Editing a minibinder against a cupredoxin family protein

The target is a cupredoxin family protein from Pseudomonadota.

Target sequence: MKHLLVASALMLVSLSSLASSSHGYAFGAPAEASQATRTIEVKLKDIAFDPASLQVKAGETVRFVLVNEGNLPHEFNLGSKAMHVEHQKEMIAMQGKLFTGHGGHEHHAANTVLLQPGQRGELTWTFSKSAPIEFACNVPGHYQAGMVGPITIE

Starting binder sequence: MKKKFKVEVIKPSEKAIEKIKNYDEEYEIFKKYLKKVEKAAEEAEDLEELVELIEENIGKYFGIFKIDNNTLEQFSISPGKYNIIHITLEE

The two are predicted to dock like this:
Amino acid sequence: MKHLLVASALMLVSLSSLASSSHGYAFGAPAEASQATRTIEVKLKDIAFDPASLQVKAGETVRFVLVNEGNLPHEFNLGSKAMHVEHQKEMIAMQGKLFTGHGGHEHHAANTVLLQPGQRGELTWTFSKSAPIEFACNVPGHYQAGMVGPITIE
Amino acid sequence: MKKKFKVEVIKPSEKAIEKIKNYDEEYEIFKKYLKKVEKAAEEAEDLEELVELIEENIGKYFGIFKIDNNTLEQFSISPGKYNIIHITLEE
């Protein structure tokens, strides 16, 4: 009798896990550009962002329009510091294959846009209240060289 | 047949450097790696040999990418903590 109840509870938890791919981020979720109430242009440079910091509100949907004005490949990645550290390990392990023009699936994550020199891109995000996060480039060496900025979620 | 490579140093912004207590000390260490990369760039016959020389002398590197149909290659490495070496294949 008790084992059947436990099995049912586990099955319900499993179903919730399968349906929760959009819940992968403590600071919100990806959104459609049509849902955005504000658009922010972010210029990626060698080795910097303009603007250097961002302020958003909890519940706000923001459309980021991204342009890589530099001569190096760059990334716009939303995450906690711990997430950026882990992502840097992943990018180092790829040893540059991320930019070969193949495997676009390897660097497609909902919270990240990868931009070659001169390339434009977009990321739309609905923010949830969370601990402070950062926007950063995790191309190896770029975060450490200062290509990171704070995001304040009010 | 011998390829030529341009070696550039990309430093943190002045504002970022101001926040780094040991930047000058770290830069002196970085210069030792830079000299090894410059030597490898002079000796290498092609990109494959350059990558091998860098891995042997410095360790893992990041990023080979091509700007056009495989006729120009660039990559960056960050052998120290704060500075980036960017290498471009020249014509």

All structures and effects on binding described here are computed predictions, not laboratory measurements.

Trial 1 makes the edits F62I and I64Q in the binder's second strand, and predicted binding is greatly reduced. Binder Phe62 and Ile64 only graze target Pro140 and Gly96, respectively, yet the edited binder cannot be placed reliably on the target. Such light contacts do not explain so large a loss. The starting design stays.

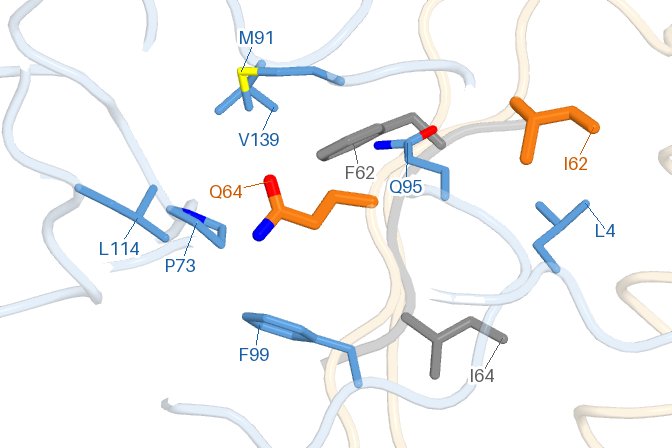
Edits F62I and I64Q, with old side chains in gray, new ones in orange and target residues, including Gln95, Phe99 and Val139, in blue. Here and below, any dashes link polar atoms that lie close in one sampled model; a bond that most other predictions lack is treated as absent in the text.

Trial 2 pairs K60F with F65I and is predicted to be harmful. Beforehand, binder loop residue Lys60 brushes target Gln95, while Phe65, in the binder's second strand, rests against target Pro73. Afterward, no dependable binding arrangement emerges. Aromatic rings often pack well against proline, and isoleucine may be a poor substitute, though either edit could be responsible. Neither is kept.

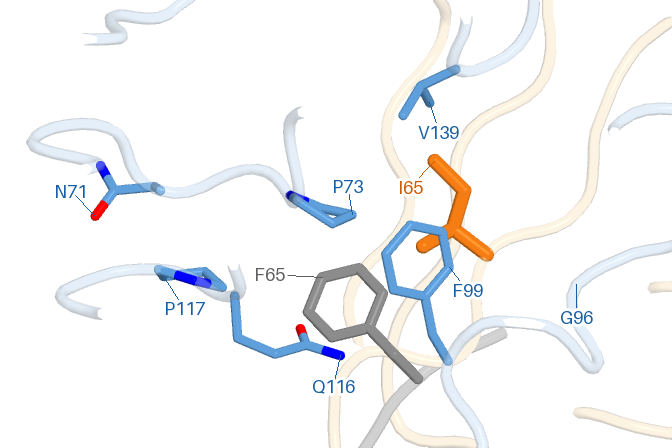
F65I overlaid on the earlier design's pose, near target Pro73, Phe99 and Val139.

Trial 3 introduces T71S and E73F in the binder's third strand, and the modelled interface improves greatly. The binder shifts on the target, but neither position holds a consistent contact before or after, so direct contacts do not explain the gain. Replacing a charged glutamate with a hydrophobic ring might make this face of the binder easier to bury, although the edits are not tested separately. Both are carried forward in the best design so far.

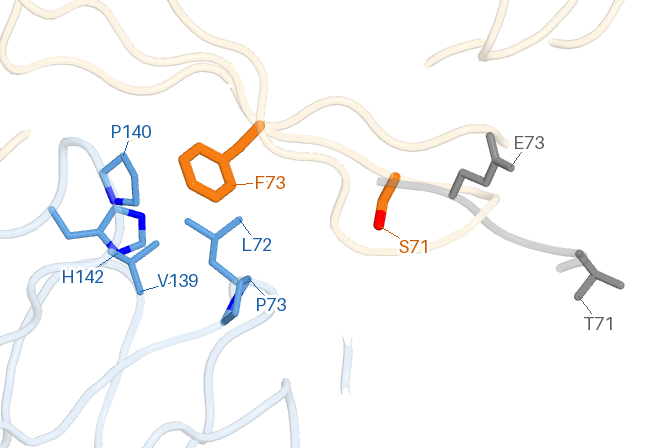
E73F and T71S, with the old binder overlaid on the new pose, near target Leu72, Pro73, Val139, Pro140 and His142.

Trial 4 combines G63N, F65L and I77P, which together are predicted to impair binding. In the best design so far, binder Phe65 lies against target Pro73, Val139 and Pro140; leucine meets target Leu98 instead. Nearby, binder Asn63 reaches target Ile92, where glycine had no lasting contact, and binder loop position 77 remains unengaged. Losing the ring's broad hydrophobic contact plausibly outweighs these additions. The edits are dropped.

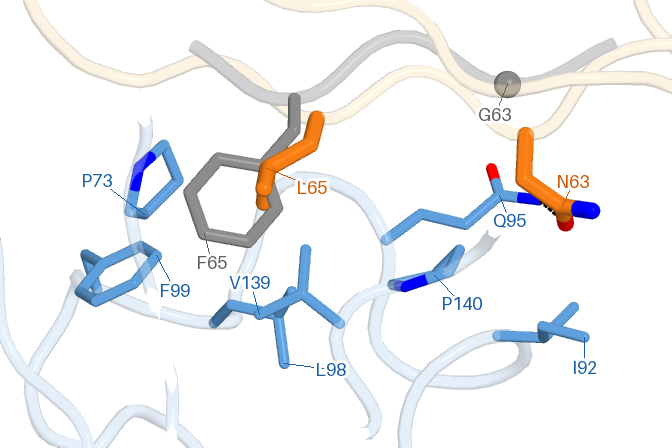
F65L and G63N among target residues including Pro73, Ile92, Leu98, Val139 and Pro140.

With S13G and K66P in trial 5, the modelled interface deteriorates sharply. Binder loop residue Ser13 had skimmed target Ala145, and binder Lys66 had leaned on target Phe99; the variant has no well-defined placement. Proline lacks the backbone NH used in strand pairing and may disturb the second strand, while glycine may loosen the loop. Both edits are discarded.

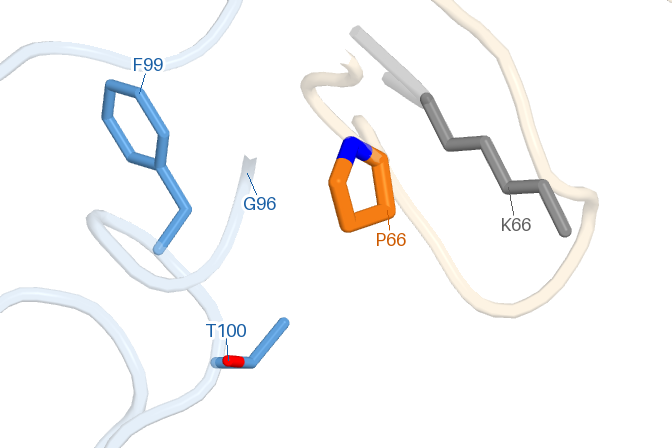
K66P beside target Gly96, Phe99 and Thr100.

Trial 6, V51I with F73E, is predicted to be very harmful. Neither Val51, in the binder's third helix, nor binder Phe73 has a persistent target contact at this stage, so contacts do not show why the variant fails to settle on the target. Restoring glutamate undoes part of trial 3, and together the two trials suggest that phenylalanine is preferred here, although V51I clouds the comparison. The best design so far stands.

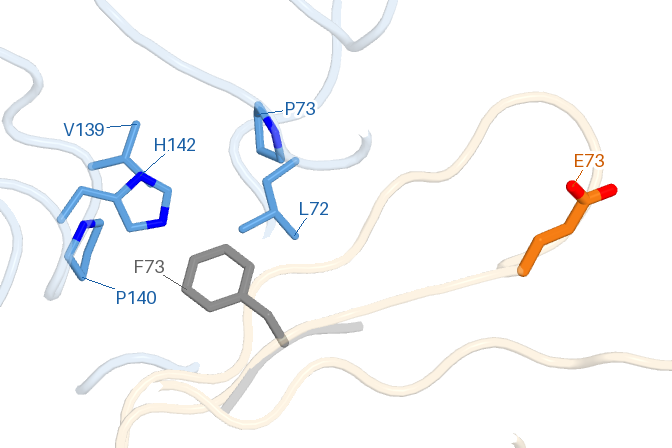
F73E superimposed on the earlier design's pose, with target Leu72, Pro73, Val139 and His142.

Trial 7 makes I64N and F75V, and predicted binding is much reduced. Binder Ile64 had lightly touched target Gly96, Lys97 and Leu98, while Phe75, in the binder's third strand, had no regular partner. The variant yields no trustworthy complex. Asparagine favors strands less than isoleucine does, so the cost may lie partly in the binder's own fold. Neither edit is retained.

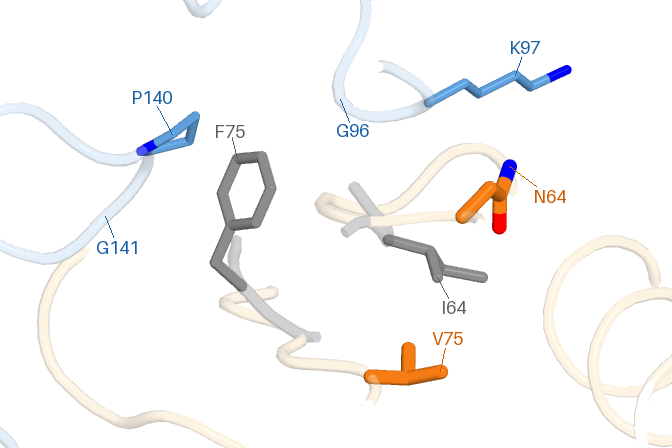
I64N and F75V on the earlier design's pose, near target Gly96, Lys97, Pro140 and Gly141.

In trial 8, P12V, I64S and I77T are predicted to impair binding severely. Binder Pro12 had sat against target Ala145, binder Ile64 had grazed the stretch around target Gly96, and binder Ile77 had no stable contact. The binder's position now becomes uncertain. Removing proline may relax a loop that meets the target, and serine may support the second strand less well than isoleucine. All three edits are set aside.

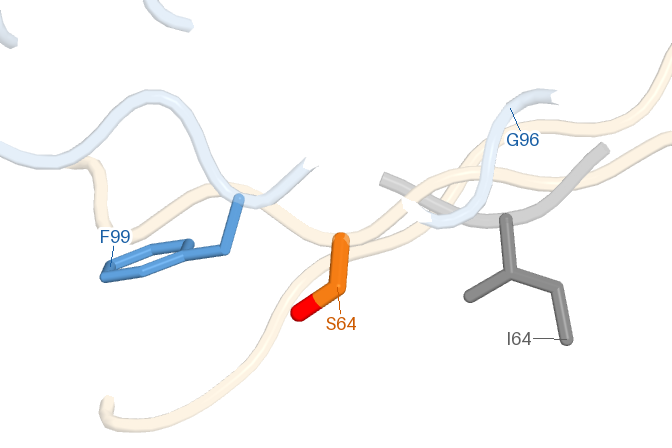
I64S overlaid on the earlier design's pose, beside target Gly96 and Phe99.

Trial 9 brings together I64G, K66I and H86V, and the modelled interface deteriorates. Binder Gly64 brushes only target Gly96, and binder Ile66 trades lysine's packing against target Phe99 for glancing contacts. In the binder's fourth strand, Val86 keeps histidine's contact with target Leu72 but loses target Asn71. The binder shifts, bringing its Phe65 against target Gln95 and letting its Gln74 hydrogen-bond to the backbone of target Pro140. These gains apparently fail to make up for the shorter side chains, and the edits are not kept.

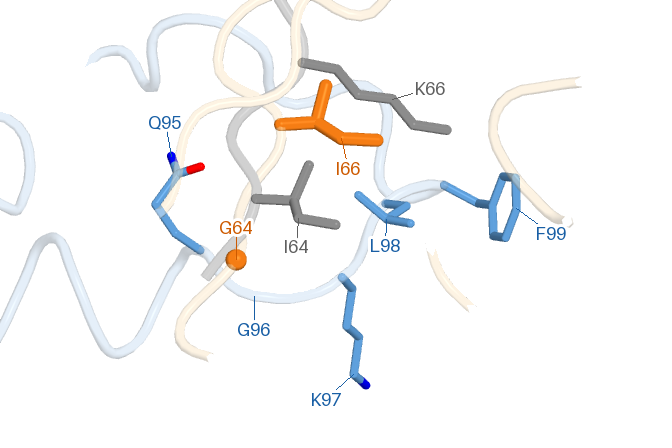
K66I and I64G along the target stretch from Gln95 to Phe99.

Trial 10 tests K66V, I67L and Y82K, a set predicted to be strongly harmful. All three replace packed residues: binder Lys66 on target Phe99, binder Ile67 on target Pro73 and Pro117, and binder loop residue Tyr82 on target Gln144. No reliable arrangement remains. Changing side-chain shape at several contact points may spoil the fit, but no single edit can be blamed. The design from trial 3 remains the best design so far.

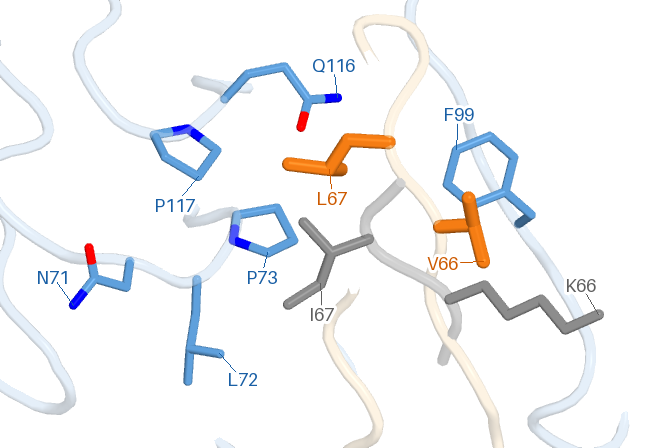
I67L and K66V superimposed on the earlier design's pose, near target Pro73, Phe99 and Pro117.

Trial 11 makes F75Y and H86F, and predicted binding is improved. Binder Tyr75 settles against target Pro140 and Gly141, where phenylalanine had no consistent contact, while binder Phe86 keeps histidine's partners, target Asn71 and Leu72. As the binder shifts, its Phe65 gains target Gln95 and Phe99, and its Ile84 loses target His142. Tyrosine's polar tip may suit a partly exposed site, and phenylalanine may offer the target leucine a more hydrophobic surface, though their shares of the gain are unknown. Both edits are carried forward.

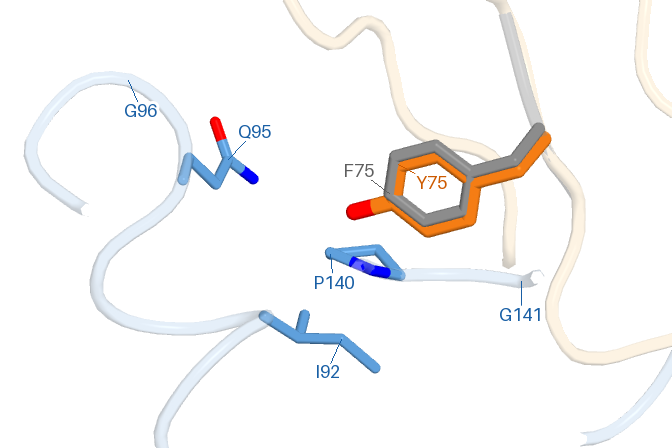
F75Y with target Ile92, Gln95, Pro140 and Gly141.

Trial 12, A16I with F86L, is predicted to impair binding greatly. Ala16, in the binder's first helix, had just reached target Ala145 and Gly146, and binder Phe86 had covered target Asn71 and Leu72. The variant cannot be positioned with confidence. Isoleucine may crowd the first site, or leucine may lack the flat surface that suits the second. Both are dropped.

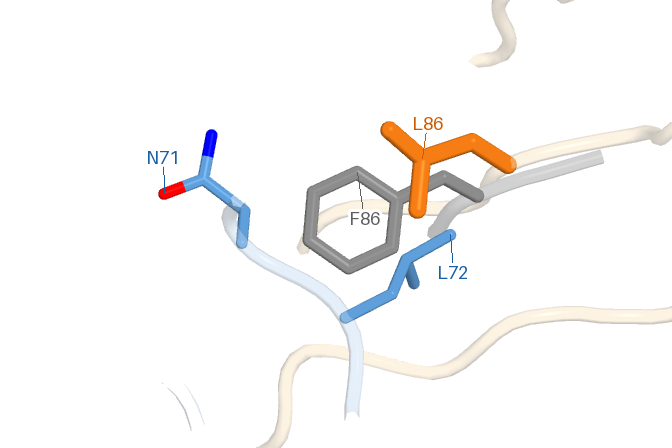
F86L beside target Asn71 and Leu72.

With F73L and I77V in trial 13, predicted binding is sharply reduced. In the pose adopted since trial 11, binder Phe73 nestles among target Leu72, Pro73, Val139 and His142, and binder Ile77 meets target Ile92. The variant finds no convincing placement. Both replacements are hydrophobic but smaller, suggesting that size and shape matter as well as greasiness. The best design so far is unchanged.

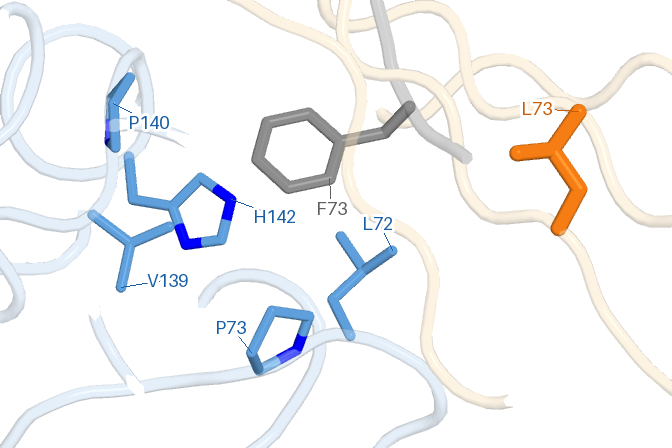
F73L on the earlier design's pose, among target Leu72, Pro73, Val139, Pro140 and His142.

Trial 14 combines F73I, Y75W and Y82F, and the modelled interface deteriorates badly. Binder Ile73 loses target Leu72 and Pro73 and only skims target Val139, Pro140 and His142. Binder Trp75 adds target Ile92, and binder Phe82 presses more closely than tyrosine on target Gln144 and Ala145. New hydrogen bonds join the binder's backbone to target Ala145 and Gln95. However, binder Ile10 loses target Asp46, and binder Phe65 exchanges target Pro73 and Phe99 for Ile92. As in trials 6 and 13, losing the ring at binder position 73 is a plausible cause, and new contacts elsewhere do not compensate. None of the edits is kept.

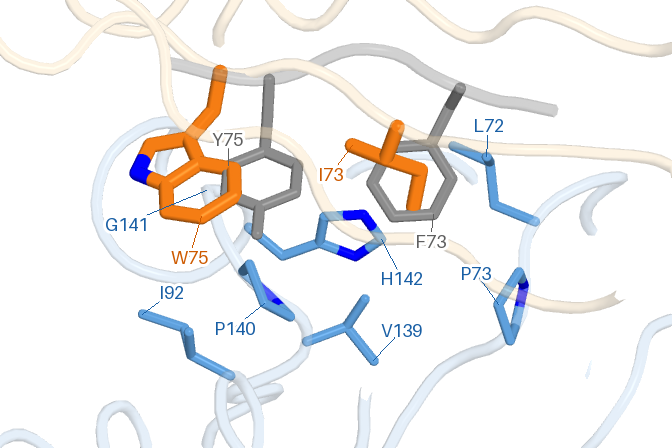
F73I and Y75W with target residues including Leu72, Pro73, Ile92, Pro140 and His142.

In trial 15, F65N, Y82G and F86Y are predicted to be very harmful. Binder Phe65 had spanned target Pro73, Gln95, Leu98, Phe99 and Pro140, whereas asparagine makes only faint contacts, probably being too small and polar for this largely hydrophobic patch. Binder Gly82 touches the target only lightly, as tyrosine did, and binder Tyr86 loses target Asn71. The binder shifts, and its Ile10 and Phe73 both lose target Leu72, despite gains at its Ser13 and Ile84. The edits are discarded.

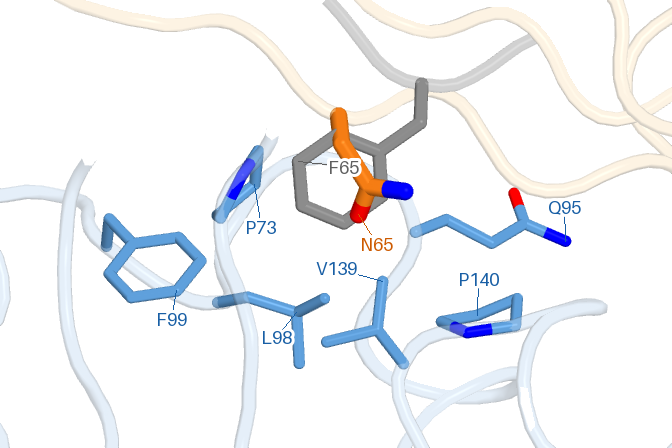
F65N among target Pro73, Gln95, Leu98, Phe99, Val139 and Pro140.

Trial 16 makes the loop edits S13T, K81F and N83D, which are predicted to be helpful. Where serine had no lasting contact, binder Thr13 rests on target Gly146 and forms a backbone-to-backbone hydrogen bond with target Ala145. Binder Ala16 and Tyr82 also close on target Ala145, and binder Ile84 trades target Gly141 for Ile47, while binder Phe65 loses target Pro73. Threonine's branched side chain may steady the loop, although serine forms the same bond in trials 14 and 15. Binder positions 81 and 83 have no regular target partner before or after, but could contribute indirectly. All three edits are kept.

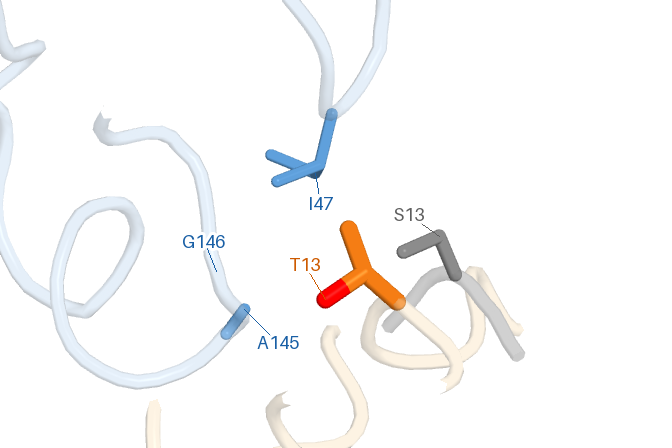
S13T near target Ile47, Ala145 and Gly146.

The design from trial 16 is the overall best, carrying S13T, T71S, E73F, F75Y, K81F, N83D and H86F. Its interface is modelled with confidence, and its predicted binding is greatly improved over the start.

Final binder sequence: MKKKFKVEVIKPTEKAIEKIKNYDEEYEIFKKYLKKVEKAAEEAEDLEELVELIEENIGKYFGIFKIDNNSLFQYSISPGFYDIIFITLEE

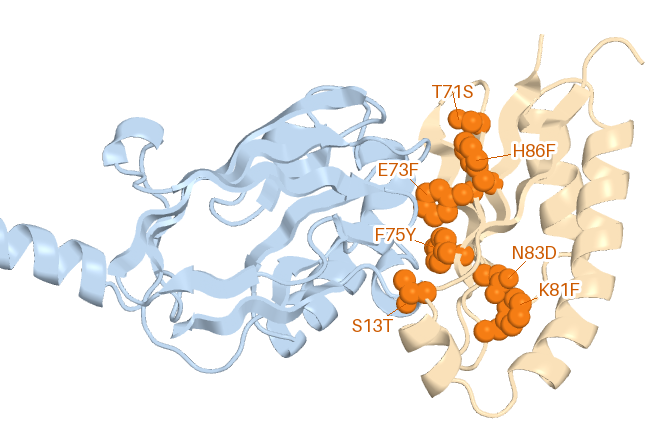
The whole final complex, with the target in pale blue, the binder in pale orange and side chains that differ from the start as orange spheres.

Against this target, the predictions favor binder strands that present aromatic rings to a largely hydrophobic surface. Phenylalanine is favored at binder position 73, against target Leu72, Pro73, Val139 and His142; at position 65, against target Gln95, Leu98, Phe99 and Pro140; and at position 86, against target Asn71 and Leu72. Tyrosine suits binder position 75, where it lies on target Pro140 and hydrogen-bonds to target Gln95. Around these rings, binder Ile10 meets target Asp46 and Leu72, binder Ile67 meets target Pro73, and binder Ile84 meets target Ile47 and His142. The binder's compact Pro12, Thr13 and Ala16, together with its Tyr82, gather around target Ala145.

The predictions disfavor aliphatic or polar replacements for the rings at binder positions 65 and 73, and aliphatic ones at 86. They also favor keeping binder Ile64, Lys66 and Ile77, since every variant that changes them fares worse. Because all edits come in groups, these preferences are inferences, best supported where several trials agree.